Interviewer: What surface does this binder cover on its target, a putative pre-16S rRNA nuclease from Pseudomonadota?

Designer: It covers several strands, their adjoining loops and parts of nearby helices, mainly with its own third and fourth helices. All structures and outcomes here come from computation, not measurement.

Interviewer: The target sequence is: MERYPQKYTKALKVLAFDFGTKRIGVAYGQSLTGTAQAVGVIRANDGIPDWNELEALVNNWQPDVFVVGLPFNMDDSESELLLRAQKFGKRLNGRLHKPCFGVDERLTSFEARGEMLRGESSGEVDALAARLILEAWLDGLPPLAATAD

The starting binder is: SISPEVRSLAKSLVRVGDGSDDLDIFNAALDKFIKDVEKIKARLESKKAKGEATASEERQLDIVIDILETLKAMIKNGMSKEDKMKFIKGLVRQ

The predicted pose of the binder on its target:
């Protein structure tokens, strides 16, 4: 899964997702400001999102691209959850026709933040996790000024 | 990066938001900010329609559209003053 666009010519509006099989946290942000806000939670059934809820968020926020958190194991091994998060990203791209990028959740240095809330699986925690994912992505995004060659 | 005009408007809104706990005062200032940015948008749209907009002005038009869409979406979704201020402060820092 690609991590960043190779080229982009204007500021990007982004919806980011903290994937889960029962709930998916959602955050919105912009490359213009480098800031992100938690904006909601989508219900999921065995990793399949409620597409009506997801499409409503897309209509509300008008994102240019999607970002999905990638839950790697600390030893770099693949997990079933990682494979399902990647599939969720493919579903986003296939259904909504917007580019989708991945963020290694270990790079948020807040993988413990979901875990610091330990056993909490409230909607607020899921949306906060999505915000942290998006903040990490925006921090690594190359500057816009690379539009000409 | 945002124009000096938009940055100045954003700074005024930040000052109001930081200076008062009254949500009615903040919301009125936010409404004024939106109206002022809508005027900038309309001016840039007119220039573009006449073929008179520079590349820089077309980029600024895209920026003001994104600002307005974001704030209108935040209002529609009942986002807090704190979330809106985070966004506006981000504009000032650009």
């Amino acid at each position: 899964m690609e991590r960043y666009p190779q080229k982009y010519t204007k500021a990007l509006k982004v919806l980011a997702f903290d994937f889960g099989t029962k709930r998916i946290g959602v955050a919105y942000g912009q490359s213009l400001t480098g800031t992100a806000q938690a904006v909601g939670v989508i219900r999921a059934n065995d990793g399949i999102p409620d597409w009506n809820e997801l499409e409503a968020l897309v209509n509300n926020w008008q994102p240019d691209v999607f970002v999905v958190g990638l839950p790697f194991n600390m030893d770099d091994s693949e997990s079933e959850l990682l494979l399902r998060a990647q599939k969720f990203g493919k579903r986003l791209n296939g259904r909504l026709h917007k580019p989708c990028f991945g963020v290694d959740e270990r790079l948020t240095s807040f993988e413990a933040r979901g875990e610091m809330l330990r056993g909490e699986s409230s909607g607020e925690v899921d949306a906060l996790a999505a915000r942290l994912i998006l903040e990490a992505w925006l921090d690594g995004l190359p500057p816009l000024a690379a539009t000409a060659d | 990066s945002i124009s000096p005009e938009v940055r100045s408007l954003a700074k005024s809104l930040v000052r109001v938001g930081d200076g008062s706990d009254d949500l009615d005062i903040f919301n009125a200032a936010l409404d004024k900010f939106i109206k002022d940015v809508e005027k900038i948008k309309a001016r840039l749209e007119s220039k573009k329609a006449k073929g008179e907009a520079t590349a820089s002005e077309e980029r600024q038009l895209d920026i003001v559209i994104d600002i307005l869409e974001t704030l209108k979406a935040m209002i529609k979704n009942g986002m807090s003053k704190e979330d809106k201020m985070k966004f506006i402060k981000g504009l000032v820092r650009q």

Mutations are always in the binder, and each mutant is compared with the working design, the best so far. What is the expected effect of aspartate 66 to asparagine, alanine 73 to glycine and phenylalanine 87 to asparagine?

Designer: Much weaker predicted binding, with no reliable pose. In helix 3, Asp66 only grazes the target, while Ala73 rests on the target's Trp61. In helix 4, Phe87 lies against the target's Gln30 and Thr33. Lost nonpolar surface and a helix-loosening glycine could both contribute.

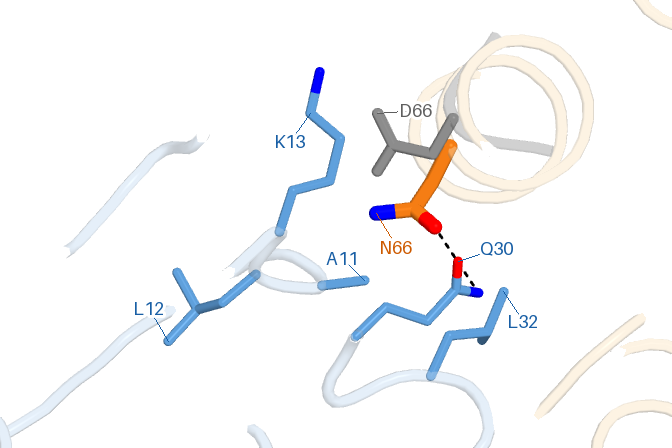
Aspartate 66 to asparagine near the target's Lys13 and Gln30, with the old side chain gray, the new one orange and target residues blue. Each close-up shows one of several predicted models, with close polar atoms joined by dashes; the text follows the consensus of the predictions, so the two can differ.

Interviewer: True or false: lysine 86 to arginine with phenylalanine 87 to isoleucine would favor binding.

Designer: False; the prediction disfavors it. Lys86, in helix 4, forms a salt bridge with the target's Glu135 and a hydrogen bond to its Ala36 backbone. Arginine loses both but stays near the target's like-charged Arg131. Ile87 leaves the target's Gln30 and Thr33 for Gln37. Either change could be costly.

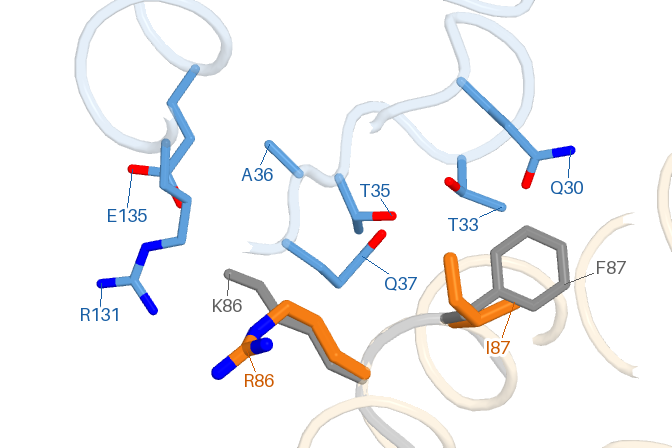
Lysine 86 to arginine and phenylalanine 87 to isoleucine, with the target's Gln30, Thr33, Arg131 and Glu135.

Interviewer: Does combining glutamate 69 to glutamine, lysine 76 to glutamate and glutamine 94 to glutamate weaken binding?

Designer: No, it is predicted to strengthen it, and this becomes the working design. In helix 3, position 69 trades a salt bridge with the target's Lys13 for packing against its Gln62, and position 76 loses a hydrogen bond to its Asn60. The terminal residue 94 eases away from the target's Leu32. These contacts don't explain the gain.

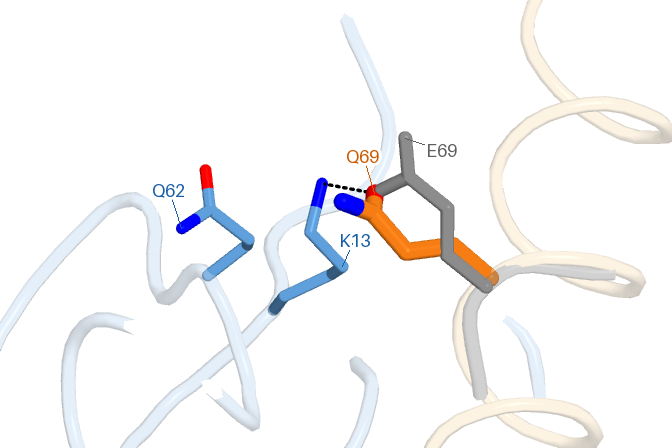
Glutamate 69 to glutamine, with the target's Lys13 and Gln62.

Interviewer: Is binding gained or reduced with isoleucine 63 to serine and lysine 86 to glutamine?

Designer: Neither; it is about unchanged in the model, so the working design stays. Ser63, in helix 3, still touches the target's Leu32, though the binder's Leu91 no longer does. Gln86 keeps only the contact with the target's Thr35. Relief from repulsion by the target's Arg131 may offset the lost salt bridge and hydrogen bond.

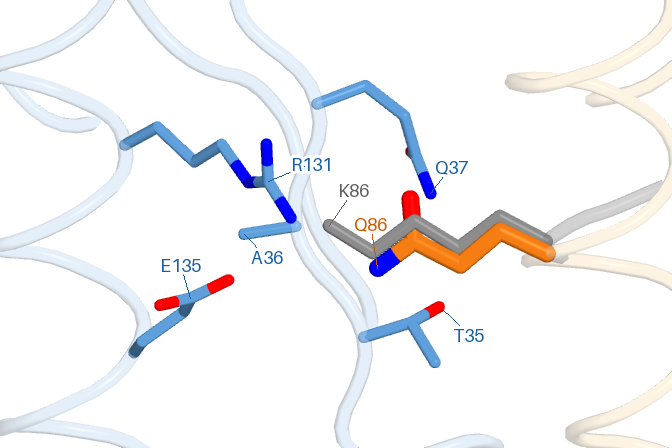
Lysine 86 to glutamine, with the target's Thr35, Arg131 and Glu135.

Interviewer: Is phenylalanine 87 to tyrosine with leucine 91 to glutamate harmful or helpful?

Designer: Very harmful, the prediction says, leaving no trustworthy pose. Leu91, in helix 4, covers the target's Leu32 and Thr33, next to where Phe87 sits. Adding a charge and a hydroxyl to this largely nonpolar contact probably makes it harder to bury.

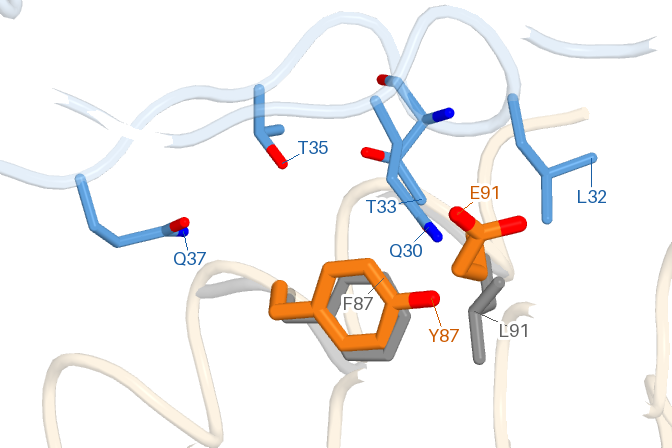
Phenylalanine 87 to tyrosine and leucine 91 to glutamate, laid onto the earlier pose near the target's Gln30, Leu32 and Thr33.

Interviewer: With aspartate 66 to glutamate, lysine 86 to arginine and leucine 91 to valine, is binding tightened or loosened?

Designer: Greatly loosened, by the look of the model. In the working design, Asp66 has a salt bridge with the target's Lys13 and a backbone hydrogen bond to its Gln30; glutamate keeps neither. Arg86 retains only its unfavorable proximity to the target's Arg131, and the shorter Val91 hardly reaches the target. The binder's Gln69 and Thr70 also lose packing, so the damage looks widespread.

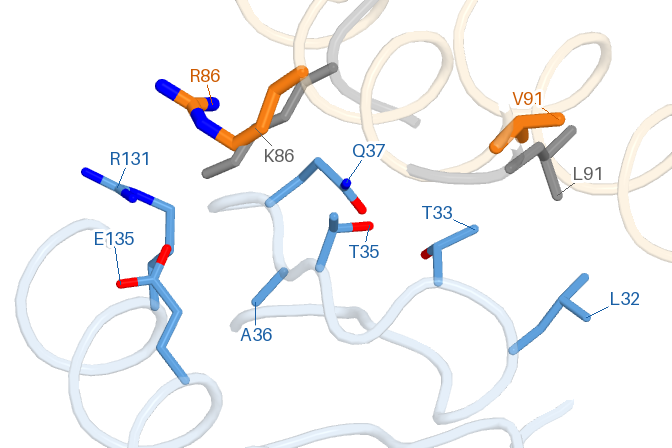
Lysine 86 to arginine and leucine 91 to valine, with the target's Leu32, Thr33, Arg131 and Glu135.

Interviewer: What should we expect from lysine 86 to glutamate with glutamate 94 to arginine?

Designer: Weaker predicted binding. Glu86 pairs with the target's Arg131 but sits near its Glu135, exchanging one repulsion for another, and loses the backbone hydrogen bond. Arg94 gains packing and hydrogen bonds to the backbone of the target's Ser31 and Leu32. New contacts alone evidently don't ensure a gain.

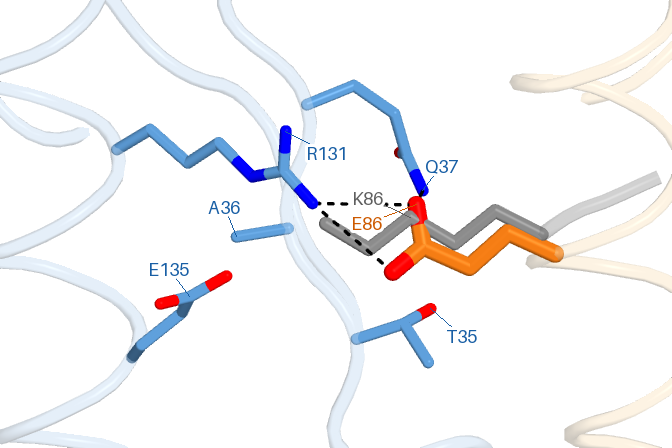
Lysine 86 to glutamate, with the target's Arg131 and Glu135.

Interviewer: True or false: methionine 79 to lysine, leucine 91 to tryptophan and glutamate 94 to leucine would favor binding.

Designer: False; they are strongly disfavored, and no dependable pose is predicted. Met79, in the loop between helices 3 and 4, lies on the target's Gln37 and Val39, where lysine would bring a charge. Tryptophan may be too bulky for Leu91's place, while Glu94 has little contact to lose. The effects can't be separated.

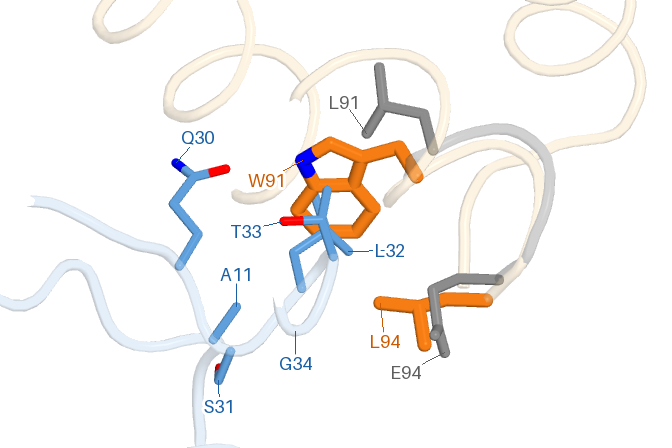
Leucine 91 to tryptophan and glutamate 94 to leucine, laid onto the earlier pose near the target's Leu32 and Thr33.

Interviewer: Does aspartate 66 to valine with glutamate 76 to lysine weaken binding?

Designer: No, predicted binding strengthens, and both carry forward. Val66 gives up the salt bridge with the target's Lys13 and packs against its Gln30, while the restored Lys76 again hydrogen-bonds to its Asn60. That bond or the nonpolar packing may outweigh the losses, which include the binder's Thr70 bond to the target's Gln30.

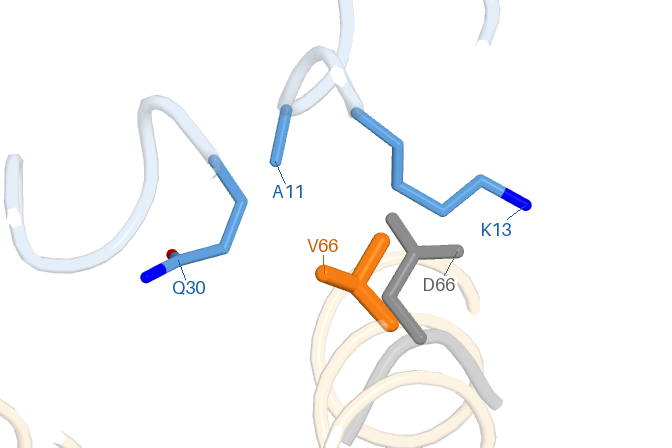
Aspartate 66 to valine, with the target's Ala11, Lys13 and Gln30.

Interviewer: Is binding gained or reduced with arginine 59 to lysine and threonine 70 to aspartate?

Designer: Sharply reduced in the prediction, with no credible pose. Both sit in helix 3. Arg59 hydrogen-bonds to the target's Thr147, and Thr70 both packs against and hydrogen-bonds to its Tyr28. Aspartate lacks threonine's methyl group and may bury a charge there, though the shorter reach of Lys59 could matter too.

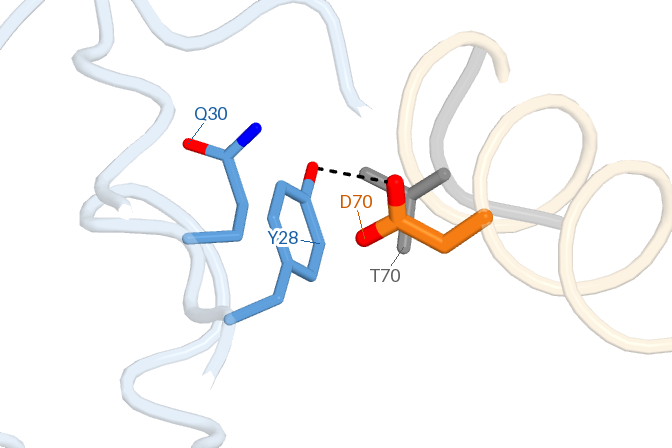
Threonine 70 to aspartate, with the target's Tyr28 and Gln30.

Interviewer: Is glutamine 69 to aspartate harmful or helpful?

Designer: Helpful, as modelled, and it joins the working design. Gln69 by now hydrogen-bonds to the target's Lys13, and aspartate turns that into a salt bridge. This mutation comes alone, so the credit is its own. Charge may not be the whole reason, since the original glutamate also made that bridge; the shorter side chain may fit better.

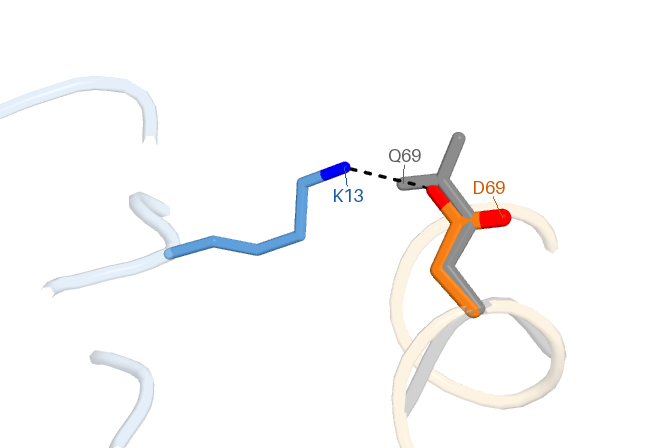
Glutamine 69 to aspartate, with the target's Lys13.

Interviewer: With valine 66 to proline and phenylalanine 87 to tyrosine, is binding tightened or loosened?

Designer: Much loosened, going by the prediction. Pro66 trades packing on the target's Lys13, Gln30 and Leu32 for Ala11 and a backbone hydrogen bond to Gln30. Tyr87 keeps its packing and also bonds to Gln30, but the binder's Met74 leaves the target's Gln37. Proline may distort helix 3, although tyrosine also appears in an earlier losing mutant.

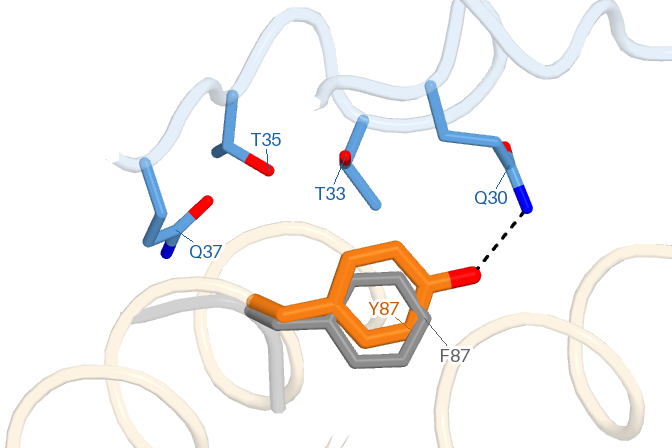
Phenylalanine 87 to tyrosine, with the target's Gln30 and Thr33.

Interviewer: What is the expected effect of valine 16 to threonine with methionine 79 to glutamine?

Designer: Stronger predicted binding, so both carry forward. Position 16, in helix 1, has no lasting target contact either way. Gln79 gives up the target's Val39, keeps packing on its Gln37 and Trp61, and adds hydrogen bonds to Gln37 and the Ala38 backbone. The binder's Ala73 and Lys76 also settle against the target's Asn60. The amide is the likelier cause, but it isn't isolated.

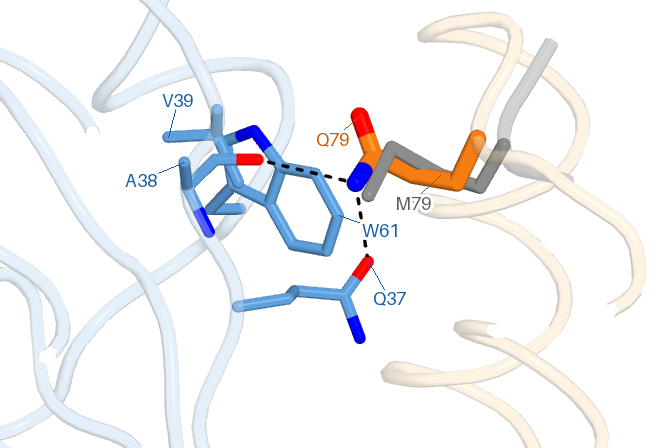
Methionine 79 to glutamine, with the target's Gln37, Ala38, Val39 and Trp61.

Interviewer: True or false: valine 66 to leucine, threonine 70 to isoleucine and glutamine 79 to lysine would favor binding.

Designer: False; predicted binding falls steeply. Leu66 shifts from the target's Gln30 to Leu32. Ile70, lacking a hydroxyl, loses the target's Tyr28 and packs on Gln30 instead. Lys79 keeps the backbone bond but loses the bond to the target's Gln37 and contact with its Trp61. The missing hydrogen bonds are plausible causes.

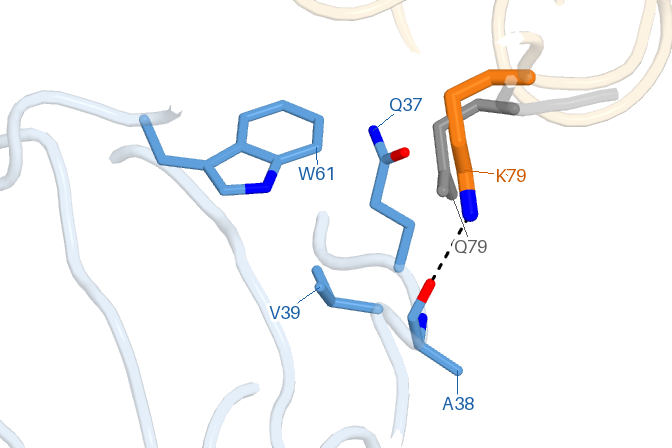
Glutamine 79 to lysine, with the target's Gln37, Ala38 and Trp61.

Interviewer: Does combining aspartate 69 to arginine, alanine 73 to arginine and glutamate 94 to aspartate weaken binding?

Designer: Yes, severely in the model, which finds no convincing pose. Arg69 would face the target's Lys13 with a like charge, and Arg73 would probably crowd its Asn60 and Trp61, where alanine fits closely. Position 94 only brushes the target beforehand, making it a less likely cause.

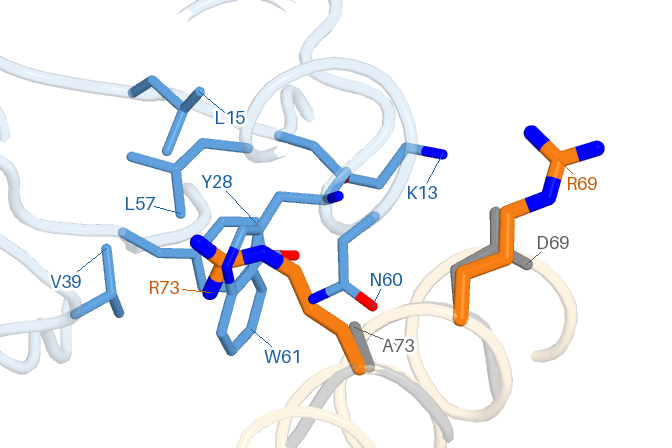
Aspartate 69 to arginine and alanine 73 to arginine, laid onto the earlier pose near the target's Lys13, Asn60 and Trp61.

Interviewer: Is binding gained or reduced with lysine 76 to threonine and glutamine 79 to tyrosine?

Designer: Greatly reduced, according to the prediction. The short Thr76 scarcely reaches the target's Asn60, and Tyr79 keeps its packing and backbone bond but loses the hydrogen bond to its Gln37. The binder's Ala73 also leaves Asn60, and its Arg59 loses a salt bridge with the target's Asp149, suggesting that helix 3 shifts.

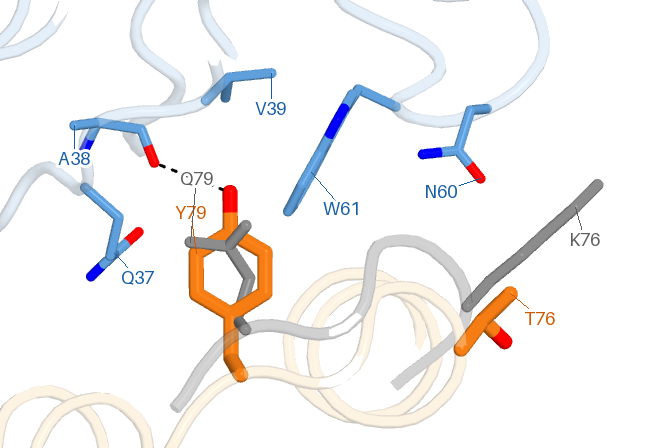
Lysine 76 to threonine and glutamine 79 to tyrosine, with the target's Gln37, Asn60 and Trp61.

Interviewer: Is aspartate 69 to asparagine with phenylalanine 87 to leucine harmful or helpful?

Designer: Predicted to be very harmful, with no reliable pose. Asparagine removes the charge paired with the target's Lys13, and leucine removes the ring on its Gln30 and Thr33. Since neutral glutamine is tolerated at 69 earlier, I suspect the ring more.

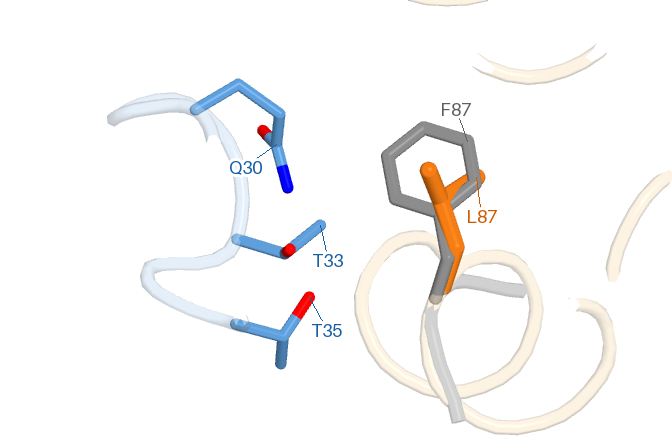
Phenylalanine 87 to leucine, laid onto the earlier pose near the target's Gln30 and Thr33.

Interviewer: Which design is best overall?

Designer: The one carrying Thr16, Val66, Asp69, Gln79 and Glu94. It has a confidently modelled interface and is predicted to bind far better than the start.

Its sequence is: SISPEVRSLAKSLVRTGDGSDDLDIFNAALDKFIKDVEKIKARLESKKAKGEATASEERQLDIVIVILDTLKAMIKNGQSKEDKMKFIKGLVRE

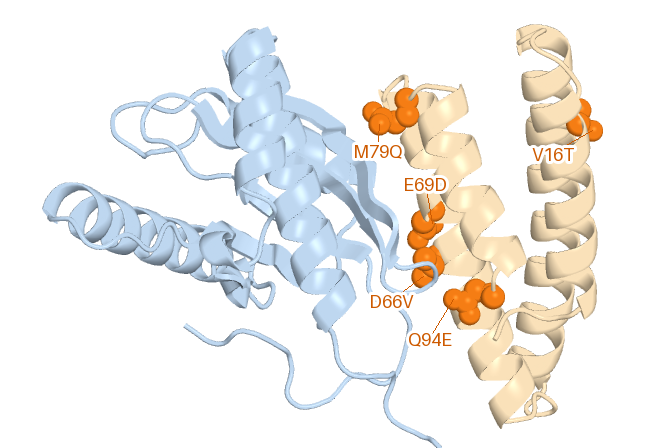
The final complex, with the target pale blue, the binder pale orange and side chains that differ from the start as orange spheres.

Interviewer: So what does this target want from a binder?

Designer: The predictions favor nonpolar cover for the target's Gln30, Leu32 and Thr33, supplied by the binder's Val66, Ile67, Phe87 and Leu91. Every mutant replacing Phe87 or Leu91 fares worse, though always alongside other mutations.

They also favor well-placed polar groups: a short acid at 69 for the target's Lys13, threonine at 70 for its Tyr28, and glutamine at 79 for its Gln37 and Ala38 backbone. The binder's small Ala73, with Met74, Lys76 and Asn77, covers the target's Asn60 and Trp61. Positions 63 and 86 seem more forgiving, accepting serine and glutamine together.

The changes to avoid, mostly inferred from combined mutations, are proline or glycine in helix 3, bulk at 73, positive charge at 69 or 79, arginine at 86, and negative charge at 70 or 91.